Q: A methionine at the very start of the target chain sits in the binding site. What are the target and its binder?

A: The target is a DUF6879 domain-containing protein from Nocardia, possibly just one domain of it. A 64-residue minibinder meets it with two helices, the first lying against that methionine. All structures and effects on binding here are computed, not measured.

Q: I have these sequences.

Target: MQLLRGNPWPELFGQCKREAFHLEVRDTYAVPDESEPFRRFLDNEPDENAWFEPWGNLVRATTERGVAVTRLRIVTVPHVDYQRWLLSLTALNIEAGENVRYLPRHRADDVPSDDFWLLDDRRVAFNLTDENGKAAGASALTTDPRIADQCRRVKERLWKLATPYAEYVVDVRK

Starting binder: MDDDEEFEELFEEFEELLEQVLEEMKEKKSKGGGDSDKAREMLRSILNPLSRIFRWFLNLLKKQ

What do L17V and M42E do?

A: Mutations are always in the binder, and the residues they touch are the target's. Leu17 rests on Met1, Gln2 and Leu3, while Met42 grazes Arg5. The variant outperforms the start in silico and becomes the reference, the design to beat. Val17 keeps Met1 and Leu3, and Glu42 has no steady partner, so contacts don't explain the gain.

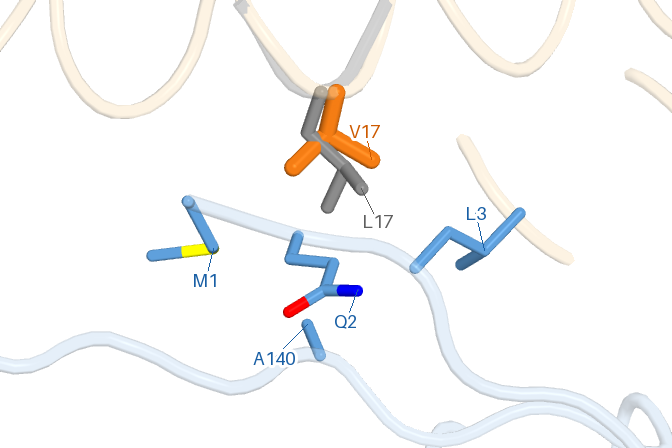
L17V beside target Met1, Gln2 and Leu3, with the old side chain gray, the new one orange and the target blue. Throughout, dashed lines are the polar contacts of just the one model drawn; the text counts only contacts that most of the models share.

Q: What about L50I with L61F?

A: Leu50 sits against Leu128, and Leu61 has no lasting contact. In silico the variant ties with the reference, which stays. Ile50 holds Leu128, as suits a similar aliphatic side chain, and Phe61 reaches Arg146 and Gln150 without net benefit.

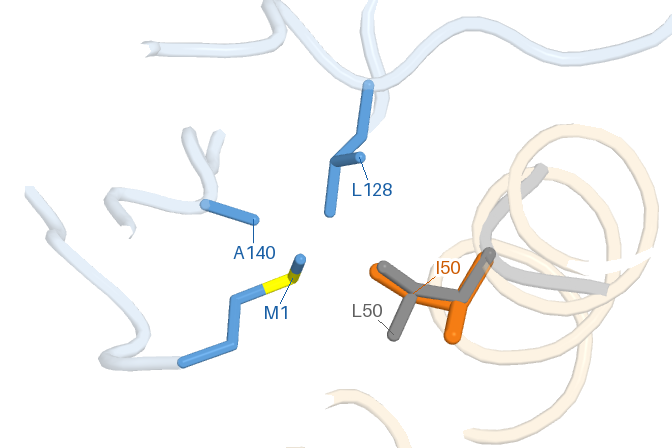
L50I with target Met1, Leu128 and Ala140.

Q: And E24Y with L50F?

A: Glu24 forms a salt bridge with Arg5, and Leu50 touches Leu128. This pair underperforms in silico and is dropped. Tyr24 leans on Arg5 without pairing charges, while Phe50 leaves Leu128 for Met1 and Ala140. Either loss could matter.

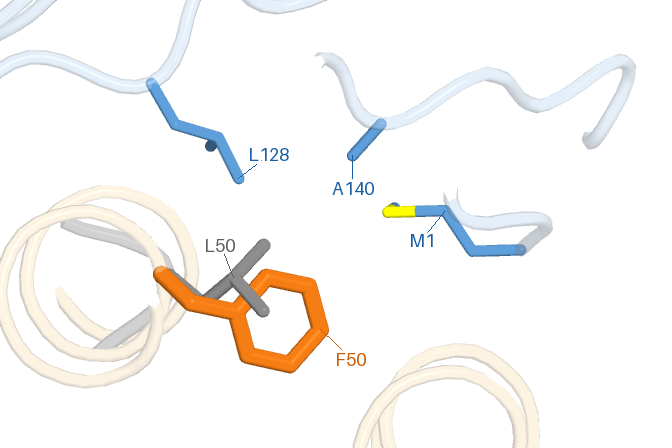
L50F among target Met1, Leu128 and Ala140.

Q: How do M1Q, E13M and F57L fare?

A: The binder's own Met1 has no steady contact. Glu13 hydrogen-bonds to target Met1 and Thr142 but lies near the like-charged Asp144. Phe57 touches Phe126, Ile147, Gln150 and Cys151. Together the mutations outperform the reference in silico, and all are kept. Gln1 stays free, Met13 packs against Met1, Asp144 and Ile147, and Leu57 retains Phe126 and Ile147. Removing the repulsion may help, as may the smaller leucine, with binder Trp56 now reaching Phe126 and Cys151.

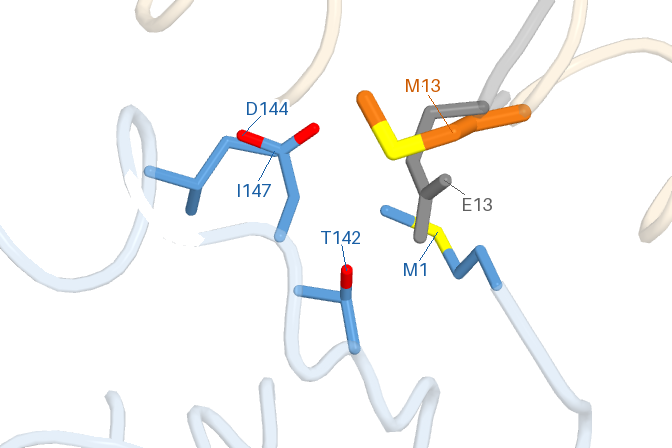
E13M near target Met1, Thr142, Asp144 and Ile147.

Q: What happens with Q20E and L57F?

A: Gln20 rests on Leu3 and hydrogen-bonds to its backbone, and Leu57 meets Phe126 and Ile147. The variant underperforms in silico and is set aside. Glu20 preserves the Leu3 contacts, but Phe57 trades Phe126 for Gln150. The ring may fit less well, though the added charge could also contribute.

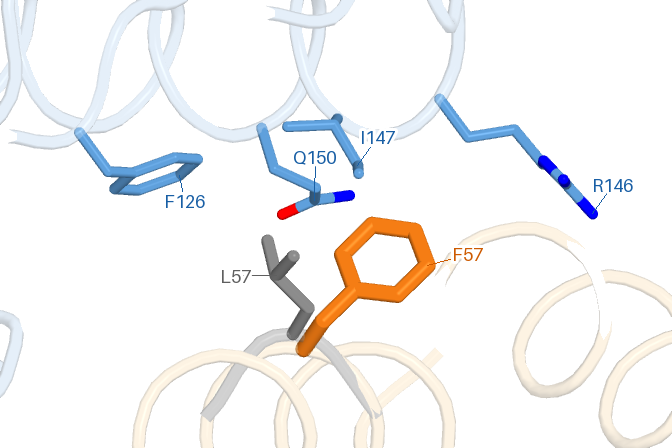
L57F with target Phe126, Ile147 and Gln150.

Q: And E6D, E16R and K63S?

A: Glu6 has no steady partner, Glu16 hydrogen-bonds to the Met1 backbone, and Lys63 brushes Asp110. The result is level in silico, so the reference stands. Asp6 gains a salt bridge with Arg146, Arg16 only skims Met1, and Ser63 loses touch. These changes may be minor or may cancel.

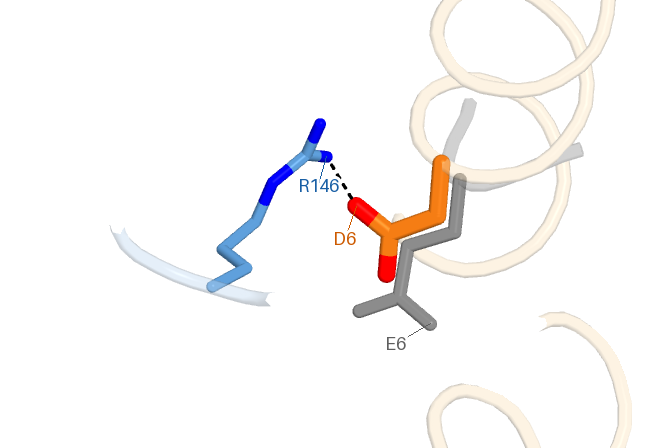
E6D beside target Arg146.

Q: What of E16D, S45A and Q64N?

A: Glu16 has its bond to Met1, while Ser45 grazes Ala136 and Gln64 grazes Gln150. The variant matches the reference in silico and isn't kept. Asp16 loses the bond, Ala45 still just reaches Ala136, and Asn64 hydrogen-bonds to Gln150. Such peripheral bonds probably count for little.

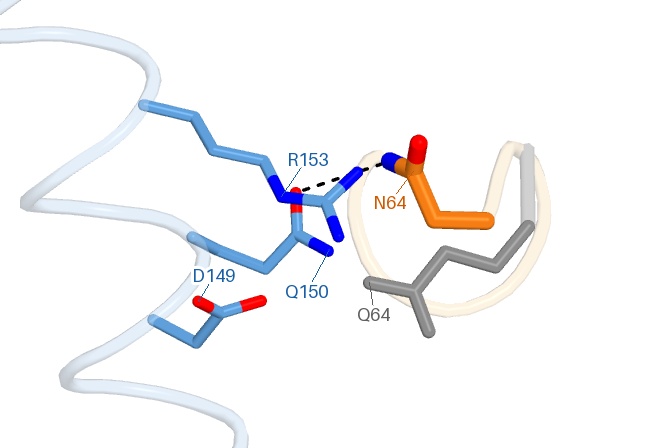
Q64N near target Asp149, Gln150 and Arg153.

Q: How about I46R with L50M?

A: Ile46 lightly touches Arg5, Leu128 and Ala136, and Leu50 lies on Leu128. In silico this underperforms by a wide margin and is discarded. No reliable binding arrangement emerges, so new contacts can't be read. Placing arginine near Arg5 might cause repulsion, but Met50 can't be ruled out.

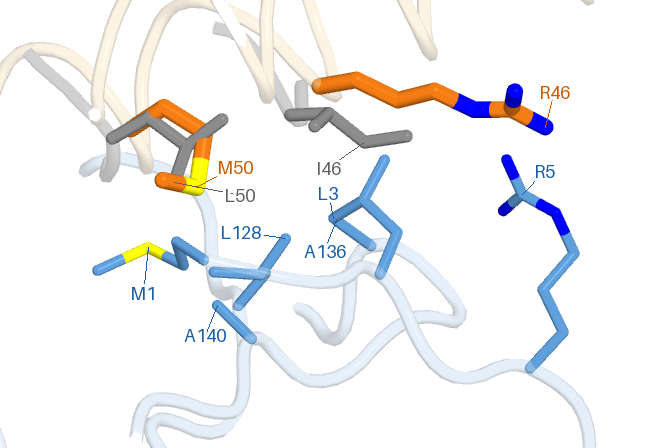
I46R and L50M with target Arg5, Leu128 and Ala136.

Q: And M13L, E16V and R52K?

A: Met13 touches Met1, Asp144 and Ile147, and Glu16 bonds to Met1. Arg52 rests on Ser113, salt-bridges Asp114 and hydrogen-bonds to the Thr129 backbone. The variant holds even in silico, leaving the reference unchanged. Leu13 keeps only Asp144, Val16 skims Met1, and Lys52 loses the bridge and bond while nearing the positive Arg26. Binder Glu6 gains a bridge to Arg146, but the contacts don't clearly explain the tie.

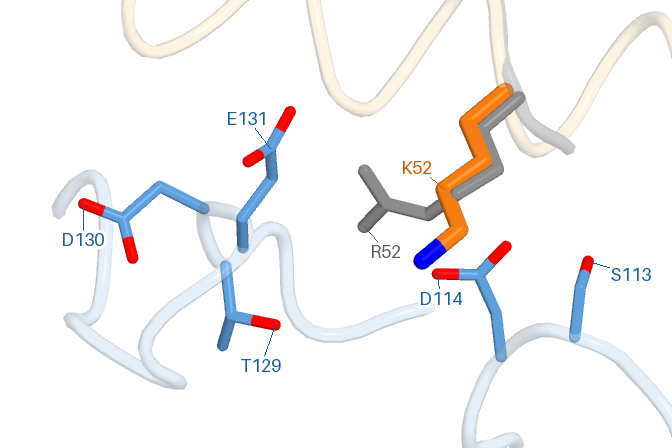
R52K with target Ser113, Asp114 and Thr129.

Q: What do E24Y and L57W give?

A: Glu24 pairs with Arg5, and Leu57 contacts Phe126 and Ile147. They underperform in silico, and neither is retained. Tyr24 again gives up the salt bridge, and Trp57 keeps only Ile147. Like phenylalanine, tryptophan may be too bulky here, though the lost bridge could be responsible.

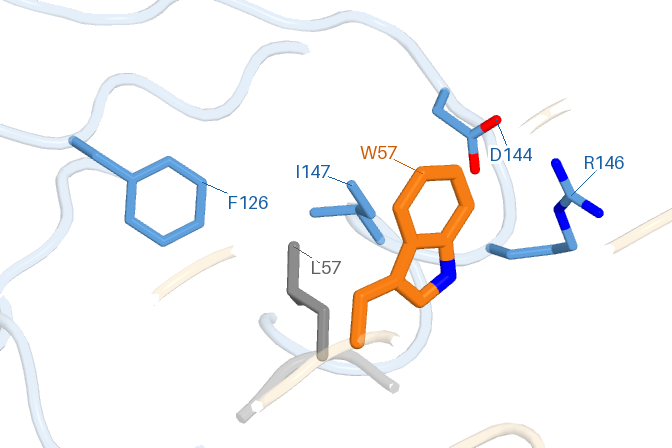
L57W near target Phe126, Arg146 and Ile147.

Q: And L50F with L61S?

A: Leu50 meets Leu128, and Leu61 brushes Arg146 and Gln150. The combination underperforms in silico and is dropped. Phe50 again shifts to Met1 and Ala140, Ser61 only grazes Gln150, and binder Leu57 loses Phe126. Both Phe50 variants fall behind, suggesting a poor fit, though neither isolates it.

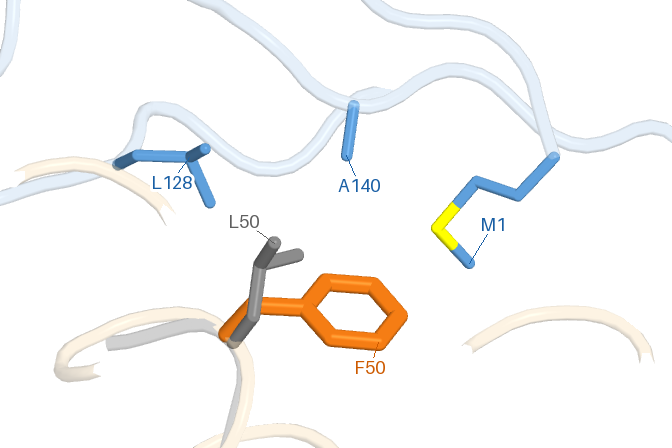
L50F beside target Met1, Leu128 and Ala140.

Q: What about I46Q and P49S?

A: Ile46 skims Arg5, Leu128 and Ala136, while Pro49 sits on Leu128 and Thr129. The variant outperforms the reference in silico and replaces it. Gln46 hydrogen-bonds to Arg5 and the Ala136 backbone, and packs against Leu128, Ala136 and Ala138. Ser49 keeps Leu128 and bonds to the Thr129 backbone. Polar side chains plausibly suit these loops' available backbone groups, and removing proline may steady the helix.

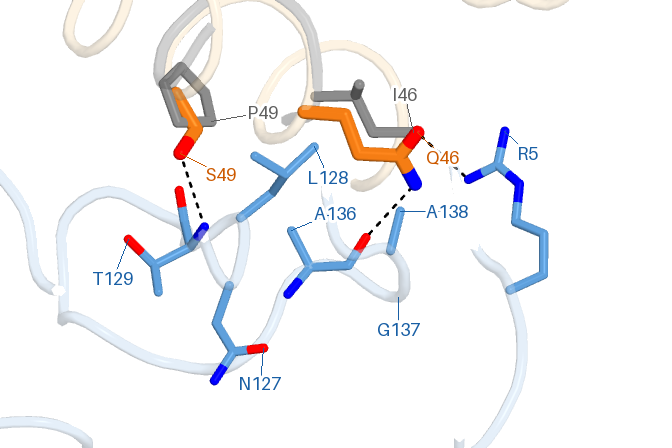
I46Q and P49S with target Arg5, Leu128, Thr129 and Ala136.

Q: How do M13F, L43I and L60F do?

A: Met13 lies against Asp144 and Ile147, Leu43 grazes Arg5, and Leu60 rests on Gln150. The trio underperforms heavily in silico and is discarded. Phe13 touches Met1, Thr142 and Ile147, Ile43 has no steady contact, and Phe60 stays on Gln150. Binder Phe14 loses Met1, perhaps crowded out by the neighbouring ring.

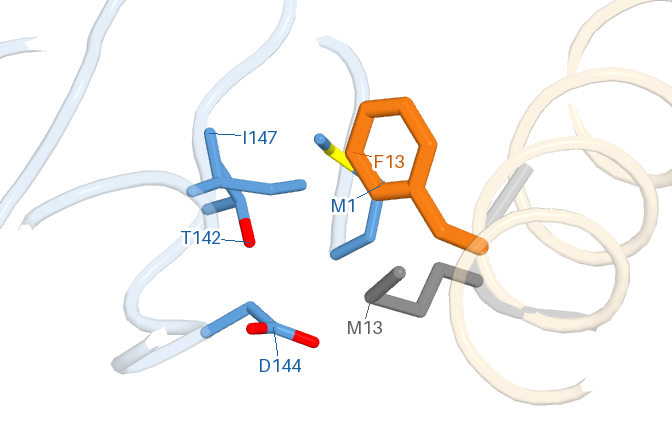
M13F among target Met1, Thr142, Asp144 and Ile147.

Q: And F14I, Q46K and L61F?

A: Phe14 touches Met1, Gln46 bonds to Arg5 and Ala136, and Leu61 meets Arg146. In silico the variant underperforms, so the reference stays. Ile14 loses Met1, and Lys46 keeps Leu128 and Ala136 but neither hydrogen bond. Phe61 adds Ile147, apparently too little to compensate.

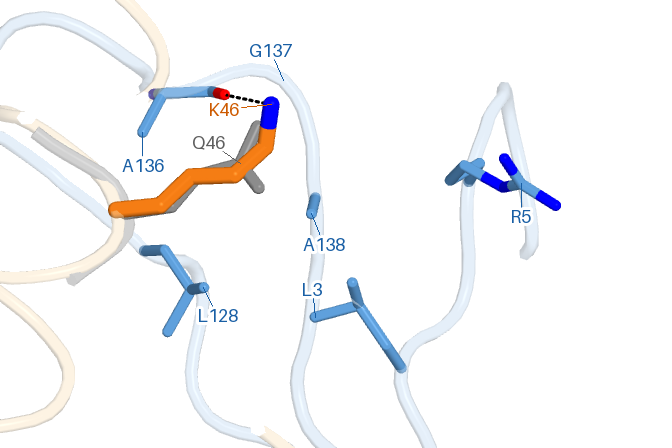
Q46K with target Arg5, Leu128 and Ala136.

Q: What about F14H, E24Q and Q46E?

A: Phe14 rests on Met1, Glu24 salt-bridges Arg5, and Gln46 links Arg5 to Ala136. This set underperforms sharply in silico and isn't kept. His14 loses Met1, and Gln24 hydrogen-bonds to Arg5. Glu46 takes over the salt bridge but loses the Ala136 backbone bond, probably because a carboxylate cannot donate one.

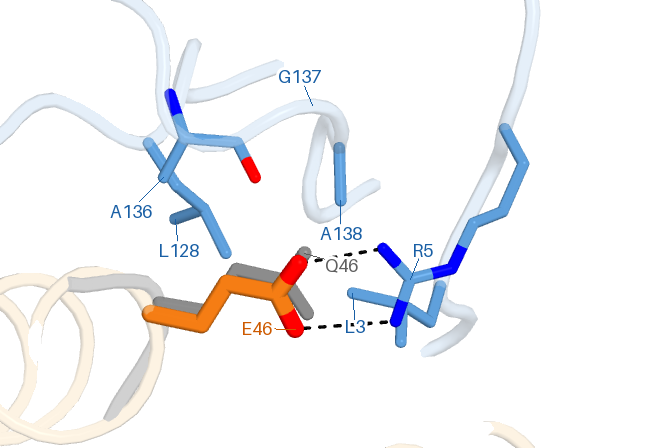
Q46E near target Arg5, Leu128 and Ala136.

Q: And F14Y with Q46F?

A: Phe14 and Gln46 start with those same contacts. The variant underperforms greatly in silico and is dropped. Tyr14 loses Met1, while Phe46 packs on Arg5, Leu128, Ala136 and Ala138 without hydrogen bonds. Every replacement of Phe14 also replaces Gln46, so their effects can't be separated.

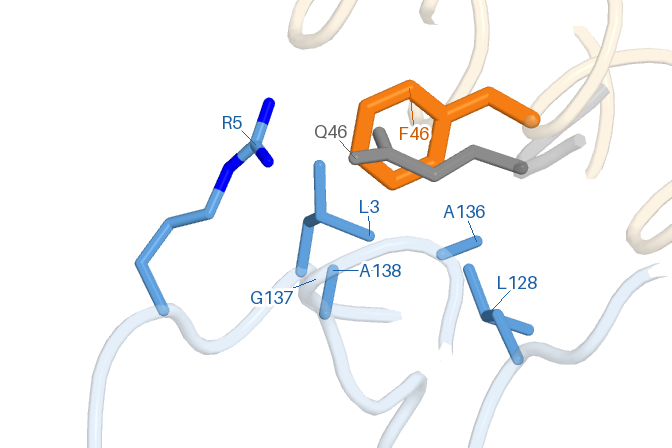
Q46F with target Arg5, Leu128, Ala136 and Ala138.

Q: What do E6I and L61F do?

A: Glu6 now salt-bridges Arg146, which Leu61 also touches. The pair outperforms the reference in silico, and both are kept. Ile6 has no steady contact, while Phe61 spreads across Arg146, Ile147 and Gln150. That packing may help, but earlier Phe61 variants tie or fall behind, so the benefit seems to depend on context.

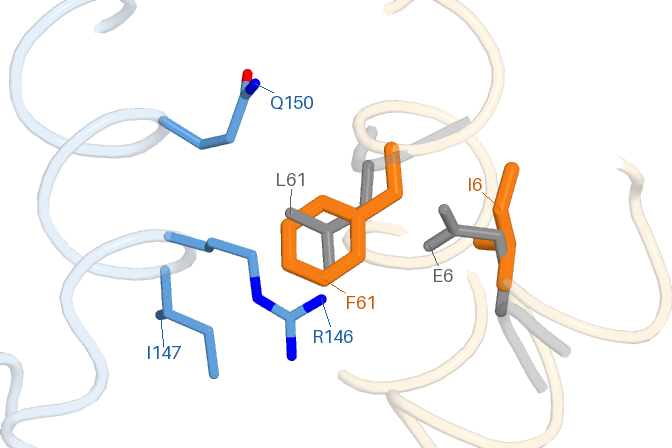
E6I and L61F with target Arg146, Ile147 and Gln150.

Q: Which design is best overall?

A: That one, which far outperforms the start in silico, with a confidently predicted interface. It carries M1Q, E6I, M13 from E13M, L17V, M42E, I46Q, P49S, F57L and L61F.

Final binder: QDDDEIFEELFEMFEEVLEQVLEEMKEKKSKGGGDSDKAREELRSQLNSLSRIFRWLLNLFKKQ

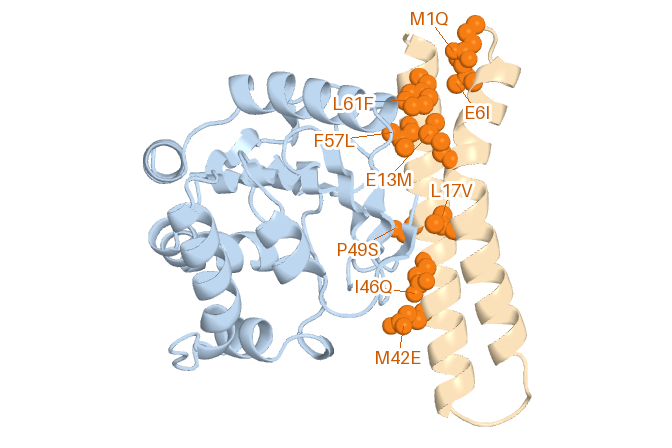
The final complex, with the target pale blue, the binder pale orange and side chains differing from the start as orange spheres.

Q: What does this target want from a binder?

A: The predictions favor hydrophobic cover for target Met1 and Leu3, from binder Phe14 and Val17, and an uncharged, flexible Met13 beside target Asp144 and Ile147. Along the second helix, they favor Gln46 and Ser49 hydrogen-bonding to the target's loop backbone, with an aliphatic residue at 50 on Leu128. Binder Ile53, Trp56, Leu57 and Phe61 cover the patch around target Phe126 and Ile147. Glu9, Glu24 and Arg52 supply modelled salt bridges to target Arg146, Arg5 and Asp114, while binder position 16 appears tolerant.

The predictions discourage aromatic rings at binder positions 13, 50 and 57, charged or aromatic residues at 46, and replacing Phe14 or Glu24. Each preference is an inference, since the mutations always come in groups.